# Fitting a helical minibinder to an ASPIC/UnbV domain

How can a small helical protein grip a surface where greasy rings sit among charged side chains and exposed backbone? It has to cover the nonpolar parts without depriving the polar groups of partners. That is the problem posed by the strands and loops of this site, on an ASPIC/UnbV domain-containing protein from Actinomycetes. None of these binders was made or assayed; all structures and outcomes are computed.

Target sequence: MRVDGRWDIVQSNGFRVAVNVAQRGDQLDVQASHSGGRVFSLHPTAGVVRGTHLDMTIVWSDGSKGQYTGDLRPNKFALPGFHLAGETRDLNHPTSRATWFSEGRDFQPV

Starting binder sequence: SLSEADKRGLRSIVRELTASGDRPGAAEVIRVIDKHLSPALARYLKREVREFARKAASEGEPQSVAIFLKQLIYEIN

Folding the sequences together gives this model.
Amino acid sequence: MRVDGRWDIVQSNGFRVAVNVAQRGDQLDVQASHSGGRVFSLHPTAGVVRGTHLDMTIVWSDGSKGQYTGDLRPNKFALPGFHLAGETRDLNHPTSRATWFSEGRDFQPV
Amino acid sequence: SLSEADKRGLRSIVRELTASGDRPGAAEVIRVIDKHLSPALARYLKREVREFARKAASEGEPQSVAIFLKQLIYEIN
């Protein structure tokens, strides 16, 4: 599954995360920002794709760490194509969780 | 199970919120809900939006009501 490029994460806790993903095989390098760019990813930020499963961790400039796990899903409302959806958690406060779905890019199973 | 009218209304809300970006506050979001939905579903979504906005204000975080609602619509569909 290819996930490289620019797209957004819409979170159940009212945050939008803008990502820019570089992909080499199954390995990902993730740049991200939220809150109008006031909070941004530090380097290195790493991730992986396993089949249609995404797992990436974003280390934020405010000292927090977000783990994003997600899977490929058919689009809702009978729209053609696919998106990603899953869960995110704050690794510094593991009971702090949200759900998410992708926006702004079409995904494919292969 | 959502009716076809409910599905059309929810889709119209998402389209309008997407066109407005993430900026609309609770009052504008509530107006958009009322514009597109029957009373029962509108009442549920407005209650959730008001509760989220109250909590976000008490926390002082820059959380978006529009983003919250887009995700809530995603979950109930």
């Amino acid at each position: 599954m290819r996930v490289d490029g620019r797209w957004d994460i819409v979170q159940s806790n009212g945050f939008r995360v803008a990502v820019n993903v570089a992909q080499r095989g199954d390995q990902l390098d993730v740049q991200a920002s939220h809150s109008g760019g006031r909070v941004f990813s530090l380097h290195p930020t790493a991730g992986v794709v396993r089949g249609t499963h995404l797992d990436m961790t974003i280390v934020w400039s405010d000292g927090s760490k977000g783990q994003y796990t997600g899977d490929l899903r058919p689009n809702k409302f009978a729209l053609p194509g696919f998106h990603l959806a899953g869960e995110t958690r704050d690794l510094n406060h593991p009971t702090s969780r949200a759900t998410w779905f992708s926006e702004g890019r079409d995904f494919q199973p292969v | 199970s959502l009716s076809e009218a409910d599905k059309r209304g929810l889709r119209s809300i998402v389209r309008e919120l997407t066109a407005s970006g993430d900026r609309p506050g609770a009052a504008e979001v509530i107006r958009v809900i009322d514009k597109h939905l029957s009373p029962a579903l509108a009442r549920y979504l407005k209650r959730e939006v008001r509760e989220f906005a109250r909590k976000a204000a008490s926390e002082g975080e820059p959380q978006s009501v529009a983003i919250f609602l887009k995700q809530l619509i995603y979950e109930i569909n």

Initially, the binder's fourth helix lays Ile67, Lys70, Gln71 and Tyr74 across the target's strands. Its first helix meets Phe77 in a target loop, and its Asp22 pairs with target Arg16. Each trial alters the best design so far, called the reference, and is compared with it.

## Trial 1: Tyr74Trp

What does a larger ring do at binder position 74, in the fourth helix?

Tyr74Trp ranks far worse. The tyrosine lies against target Lys76, His83, Ala85 and Phe101, hydrogen bonding to His83 and, through its backbone, to Lys76. The variant cannot be placed reliably on the target, perhaps because the indole is too bulky and lacks the hydroxyl.

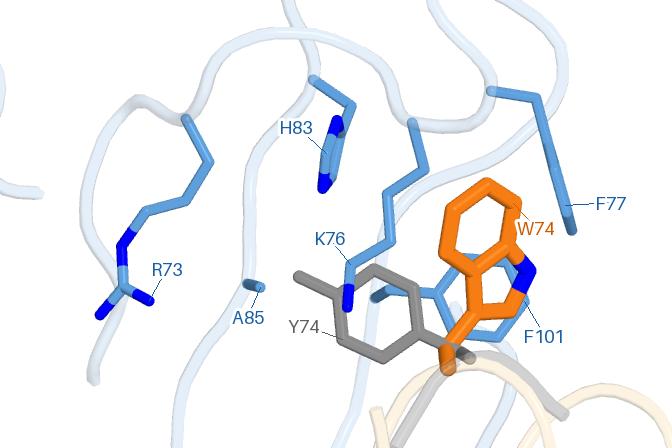
Tyr74Trp laid onto the reference pose, with the old side chain gray, the new one orange, and target residues including Lys76, His83 and Phe101 blue. In every panel, a dashed line is a polar contact in that particular model; the description keeps to bonds found in a majority of the models.

## Trial 2: Tyr74Trp + Asn77Gln

What if that tryptophan comes with a longer amide at the binder's C-terminus?

Tyr74Trp + Asn77Gln also ranks far worse. Binder Asn77 rests against target Lys76 and Phe77, but the variant yields no dependable structure for comparison. Tryptophan alone causes a similar setback, so little can be learned about the glutamine.

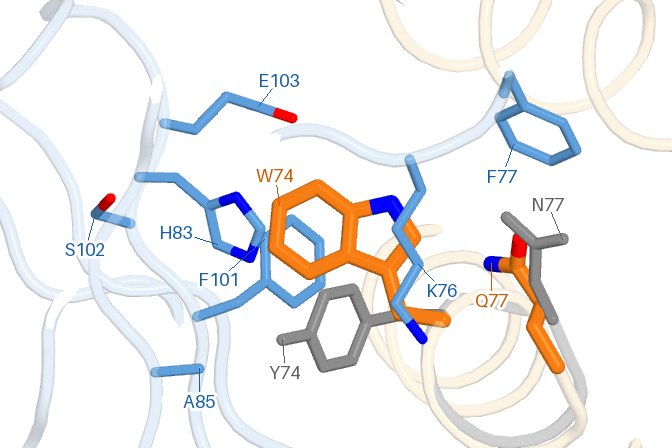
Tyr74Trp + Asn77Gln laid onto the reference pose, near target Lys76, Phe77, His83 and Phe101.

## Trial 3: Asp22Glu

Does the length of the acid at binder loop position 22 matter?

Asp22Glu leaves the ranking about level and is not kept. Aspartate lies against target Arg16 and forms a salt bridge with it, whereas glutamate only grazes it. Binder Ile67 also loses target Val10. The contacts do not explain why these losses go unpenalized.

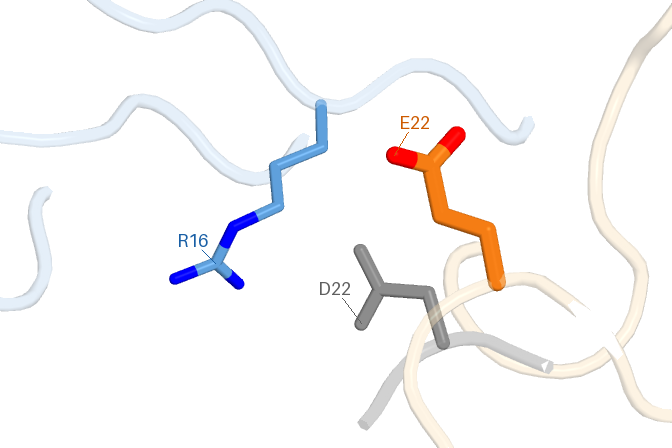
Asp22Glu beside target Arg16.

## Trial 4: Gln71His

How does a polar ring compare with an amide in the middle of the fourth helix?

Gln71His is computed to be strongly favorable and becomes the reference. Glutamine contacts target Gln11, Ser12 and Phe101 and hydrogen bonds to Thr99. Histidine keeps these partners, adds packing against Val10, Thr99 and Trp100, and bonds to the Thr99 backbone too. Its flat imidazole probably fills the space more fully while still satisfying polar groups. Elsewhere, binder Pro62 and Gln63 gain target Phe15 and Gly14 respectively, while binder Ile67 loses target Val10 and binder Tyr74 loses target Ala85.

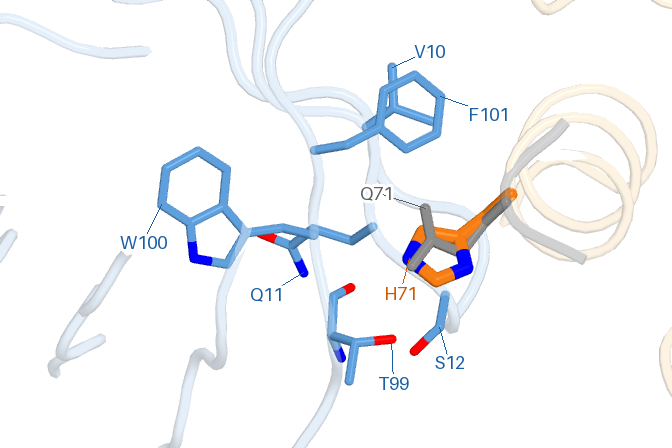
Gln71His among target Val10, Gln11, Ser12, Thr99, Trp100 and Phe101.

## Trial 5: Phe52Thr + Ser64Asp

What follows from a smaller residue in the third helix and an acid in the loop after it?

Phe52Thr + Ser64Asp ranks far worse, with no credible placement on the target. In the reference, binder Phe52 covers target Asn13, and binder Ser64 bonds backbone to backbone with target Gly14. Removing the ring or crowding a charge near that bond could be responsible, but the two are not separated.

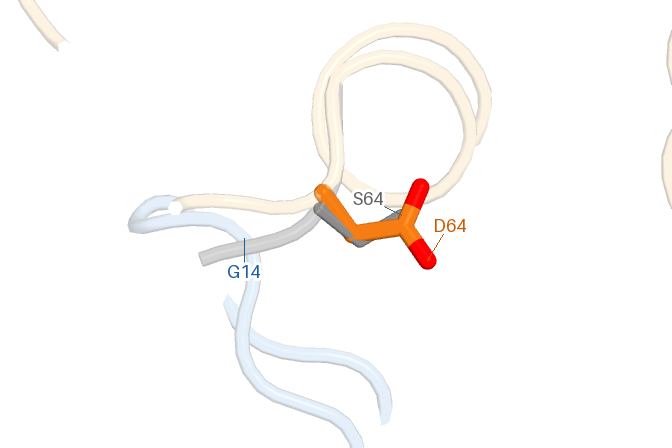
Ser64Asp beside target Gly14.

## Trial 6: Leu10Val + Asp22Tyr

How does the binder fare with a shorter first-helix side chain and a ring replacing its loop acid?

Leu10Val + Asp22Tyr is computed to be unfavorable. Valine loses leucine's steady contact with target Phe77, although binder Lys7 now reaches that ring. Tyrosine still lies against target Arg16 but cannot form the salt bridge, and binder His71 loses target Trp100. Either change could carry the cost.

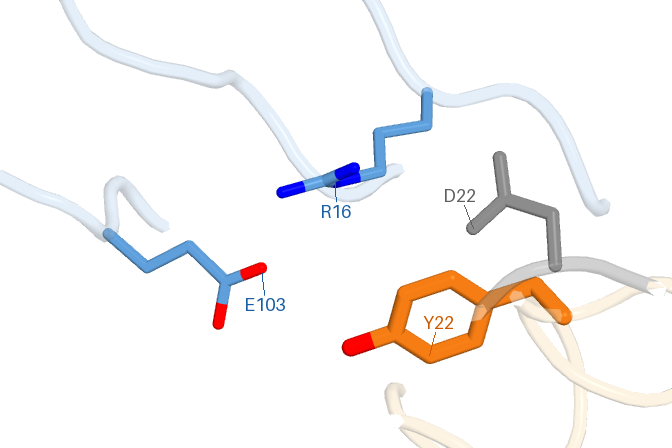
Asp22Tyr with target Arg16 and Glu103.

## Trial 7: His71Gln + Leu72Asn

What happens when binder position 71 returns to glutamine and its neighbor becomes polar?

His71Gln + Leu72Asn ranks far worse, and the binder shifts on the target. Glutamine retains only a hydrogen bond to target Thr99 and contact with Phe101. The leucine had no stable target partner, and asparagine merely brushes target Phe77. Given trial 4, losing histidine is a likely cause, though the asparagine may contribute.

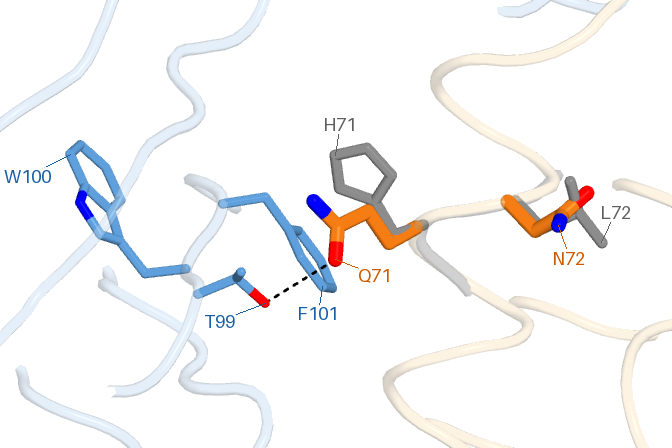
His71Gln + Leu72Asn near target Thr99, Trp100 and Phe101, with the old binder laid onto the new pose.

## Trial 8: Tyr74Gln

How does a flexible amide serve at binder position 74?

Tyr74Gln is computed to be strongly unfavorable, and no trustworthy complex emerges. Glutamine can form hydrogen bonds, but it probably cannot replace the broad face that tyrosine presents to target Lys76, His83 and Phe101.

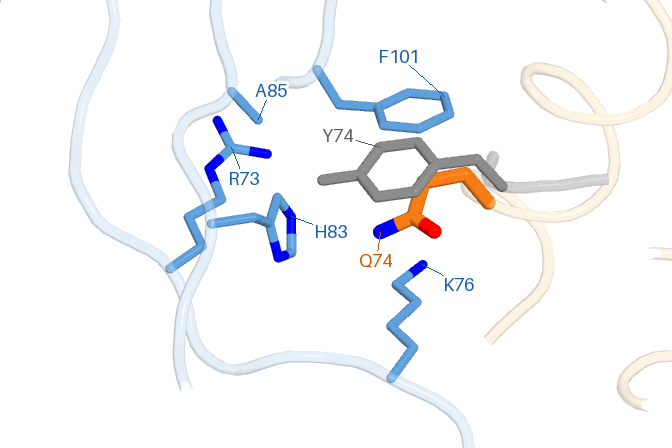
Tyr74Gln with target Arg73, Lys76, His83, Ala85 and Phe101.

## Trial 9: Ile67Val + Asn77Gln

What comes of trimming a fourth-helix side chain while lengthening the terminal amide?

Ile67Val + Asn77Gln ranks better, and both changes enter the reference. Valine keeps isoleucine's contacts with target Gly14 and Phe15 but gives up Arg16. Glutamine rests on target Phe77, as asparagine does just before the change. These contacts offer no clear reason for the gain, and neither change can be credited alone.

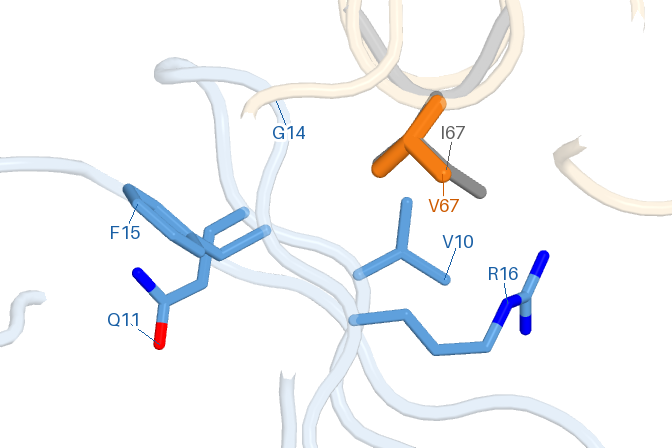
Ile67Val near target Val10, Gln11, Gly14, Phe15 and Arg16.

## Trial 10: Tyr74Phe

What is the effect of removing just the hydroxyl from binder Tyr74?

With Tyr74Phe, the design ranks worse. The ring still meets target Lys76, His83 and Phe101, and the backbone bond to Lys76 survives. The hydrogen bond to His83 disappears, however, and binder His71 loses target Trp100. The ring thus appears sufficient to hold the arrangement, with the hydroxyl adding a useful polar link.

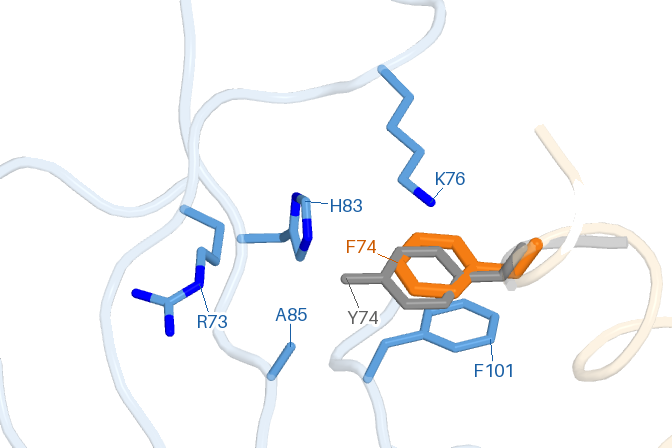
Tyr74Phe with target Arg73, Lys76, His83, Ala85 and Phe101.

## Trial 11: Arg11Leu

Does charge matter at binder position 11, in the first helix?

Arg11Leu is computed to be roughly neutral, so arginine stays. Both side chains lie against target Phe77, which suggests that arginine contributes mainly contact surface here. Binder Val14 gains contact with the same ring, while binder Gln63 loses a hydrogen bond to the backbone of target Asn13.

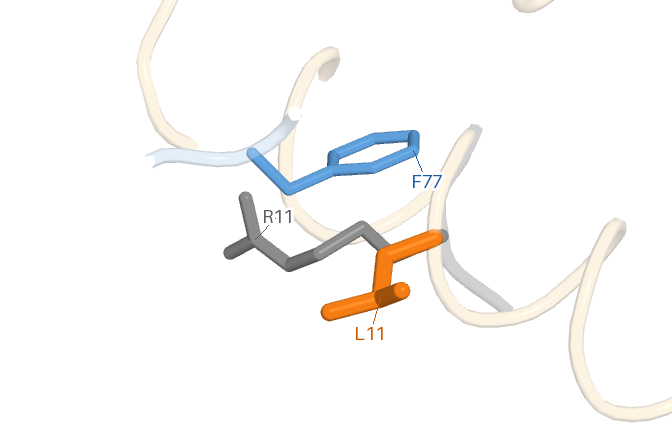
Arg11Leu beside target Phe77.

## Trial 12: Lys7Met

How does an uncharged chain perform one turn earlier in that helix?

Lys7Met ranks better and is carried forward. Both residues contact target Phe77, but methionine plausibly suits an aromatic face better, being flexible without a charge to keep hydrated. Binder Val14 also reaches the ring, although that contact brings no net gain in trial 11. Binder Gln77 adds a hydrogen bond to the backbone of target Phe77, while binder Tyr74 loses its backbone bond to target Lys76.

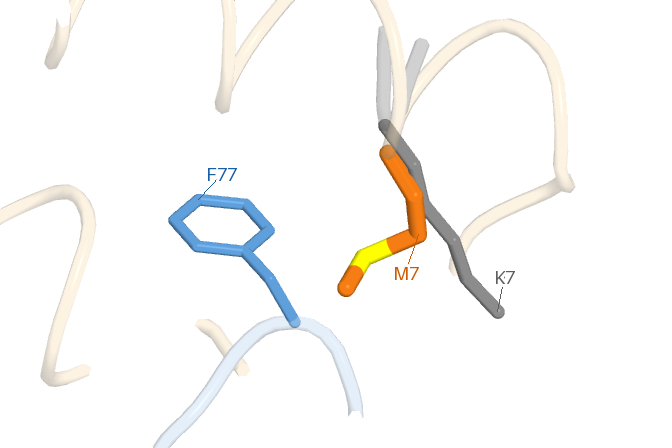
Lys7Met beside target Phe77.

## Trial 13: Glu61Lys + Tyr74Lys

What do lysines do at binder loop position 61 and helix position 74?

Glu61Lys + Tyr74Lys ranks far worse, leaving the binder's placement uncertain. Glu61 only skims target Phe15, whereas Tyr74 engages target Lys76, His83 and Phe101. That makes the tyrosine the likelier loss, though a paired change cannot establish it.

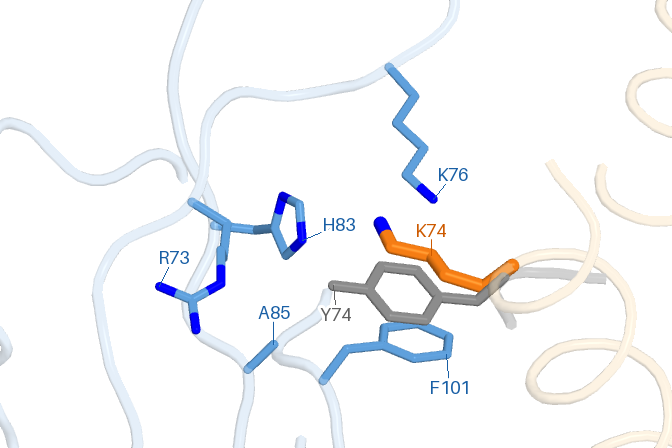
Tyr74Lys with target Arg73, Lys76, His83, Ala85 and Phe101.

## Trial 14: Tyr74Lys

What does lysine at binder position 74 do by itself?

Tyr74Lys alone is computed to be strongly unfavorable, again without a reliable complex, so it is enough to account for the previous result. Lysine probably cannot reproduce tyrosine's ring contacts and bond to target His83, and its charge may be unwelcome beside target Lys76.

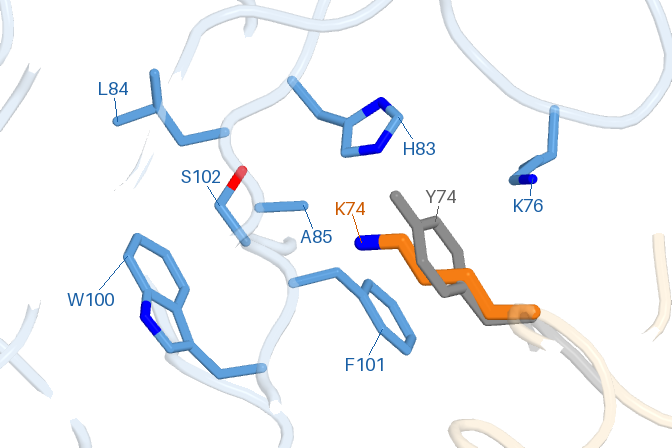
Tyr74Lys laid onto the reference pose, near target Lys76, His83, Ala85 and Phe101.

## Trial 15: Arg11Thr

How does a short, branched, polar residue compare at binder position 11?

Arg11Thr ranks worse. Threonine still touches target Phe77, but binder Leu10 and Val14 lose that ring, and new hydrogen bonds from binder Tyr74 and Glu75 do not compensate. Since leucine is tolerated, the likely trouble is threonine's shorter reach or poorer fit to a helix, more than the missing charge.

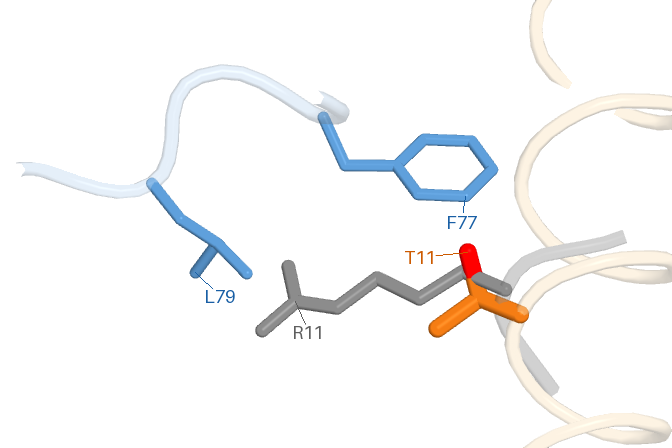
Arg11Thr with target Phe77 and Leu79.

## Trial 16: Asp22Glu

How does glutamate at binder position 22 fare in the present reference?

This time Asp22Glu is computed to be unfavorable. The salt bridge to target Arg16 goes, and glutamate finds no lasting partner. Among other adjustments, binder Lys70 loses target Phe101, and binder Gln77 loses its bond to the target Phe77 backbone. Comparison with trial 3 suggests that the cost of a change depends on the surrounding design.

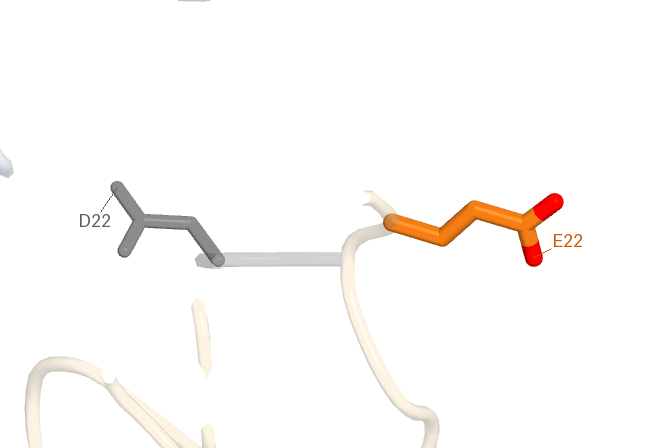
Asp22Glu with the old binder laid onto the new pose and no target residue near enough to draw.

## Trial 17: Gln77Asp

What happens with a short acid as the binder's terminal residue?

Gln77Asp ranks far worse. Glutamine lies against target Lys76 and Phe77 and bonds to the latter's backbone, while aspartate makes only glancing contact with Lys76. An opposite charge nearby seems a poor substitute for the amide's reach and hydrogen bonding.

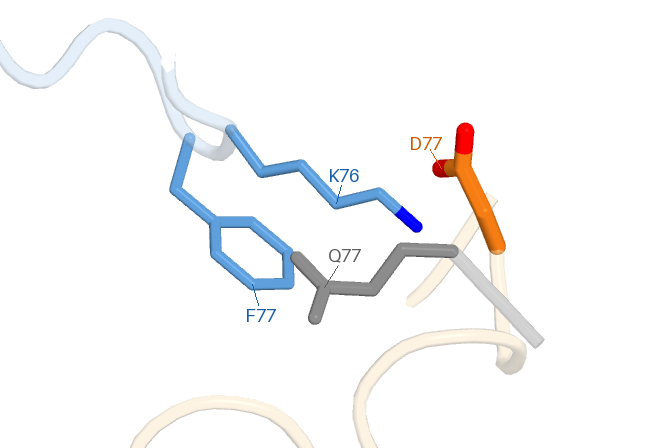
Gln77Asp beside target Lys76 and Phe77.

## Trial 18: Phe68Thr

What results from swapping a fourth-helix ring at the interface edge for threonine?

Phe68Thr is computed to be strongly unfavorable. Phenylalanine only brushes target Ser12 and Gly14, and threonine gains a hydrogen bond to the Gly14 backbone. Yet binder Asp22, Val67 and Lys70 lose their packing against target Arg16, Phe15 and Phe101 respectively. The ring may support the binder's own fold, though the interface contacts cannot confirm that.

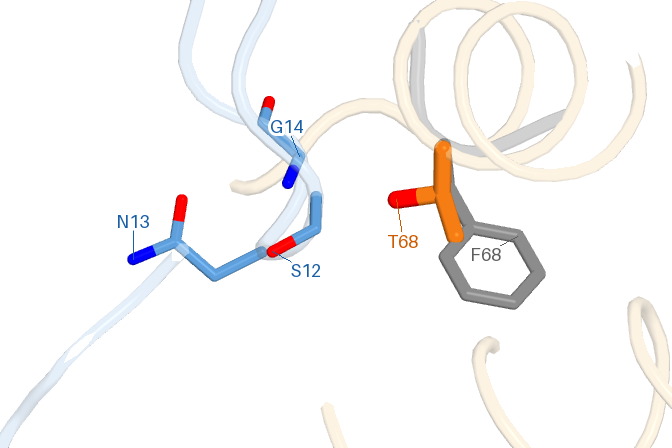
Phe68Thr near target Ser12, Asn13 and Gly14.

## Trial 19: Ser64His + Val67Tyr

How does the design respond to rings at binder loop position 64 and helix position 67?

Ser64His + Val67Tyr ranks worse. Histidine preserves the backbone bond to target Gly14, and tyrosine adds target Arg16 to valine's contacts with Gly14 and Phe15. However, binder Asp22 and Lys70 no longer nestle against target Arg16 and Phe101. Bulk from either change may displace these neighbors.

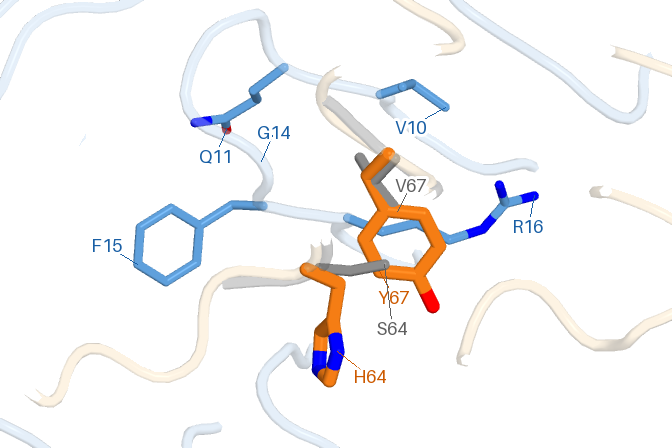
Ser64His + Val67Tyr near target Val10, Gln11, Gly14, Phe15 and Arg16.

## Lys7Met + Ile67Val + Gln71His + Asn77Gln

The best design overall is the reference set in trial 12. It ranks far better than the start, and its interface is predicted with confidence.

Final binder sequence: SLSEADMRGLRSIVRELTASGDRPGAAEVIRVIDKHLSPALARYLKREVREFARKAASEGEPQSVAVFLKHLIYEIQ

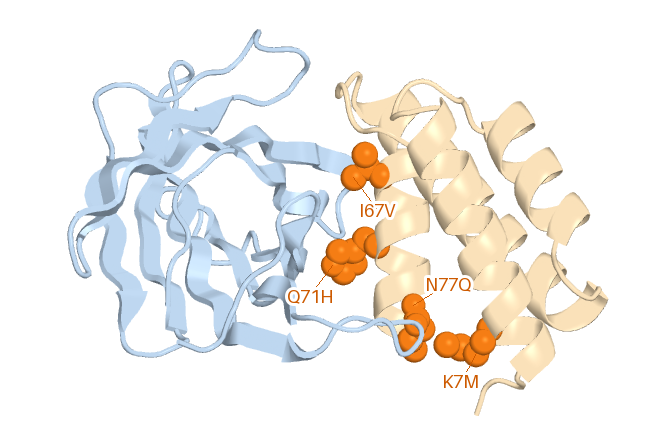
The whole final complex, with the target pale blue, the binder pale orange and side chains that differ from the start as orange spheres.

## What this target wants from a binder

The predictions favor two polar rings on the binder's fourth helix. His71 fits among target Val10, Gln11, Ser12, Trp100 and Phe101 while bonding to Thr99. Binder Tyr74 meets target Lys76 and Phe101 and bonds to His83. Phenylalanine in its place ranks worse, and tryptophan, glutamine and lysine far worse.

Around target Phe77, the models favor nonpolar surface from binder Met7, Leu10 and Val14, with arginine or leucine at position 11 and glutamine at the terminus. Threonine at binder position 11 and aspartate at 77 are best avoided.

Along target Asn13 to Arg16, the favored design keeps binder Phe52, the backbone bond from Ser64, a compact Val67 and the salt bridge from Asp22, while binder Lys70 pairs with target Glu103. Support for binder positions 10, 52, 64 and 67 comes only from paired changes, and positions 14 and 70 are never varied. The predictions also favor retaining binder Phe68 despite its slight contact with the target, since a new hydrogen bond there does not make up for replacing the ring.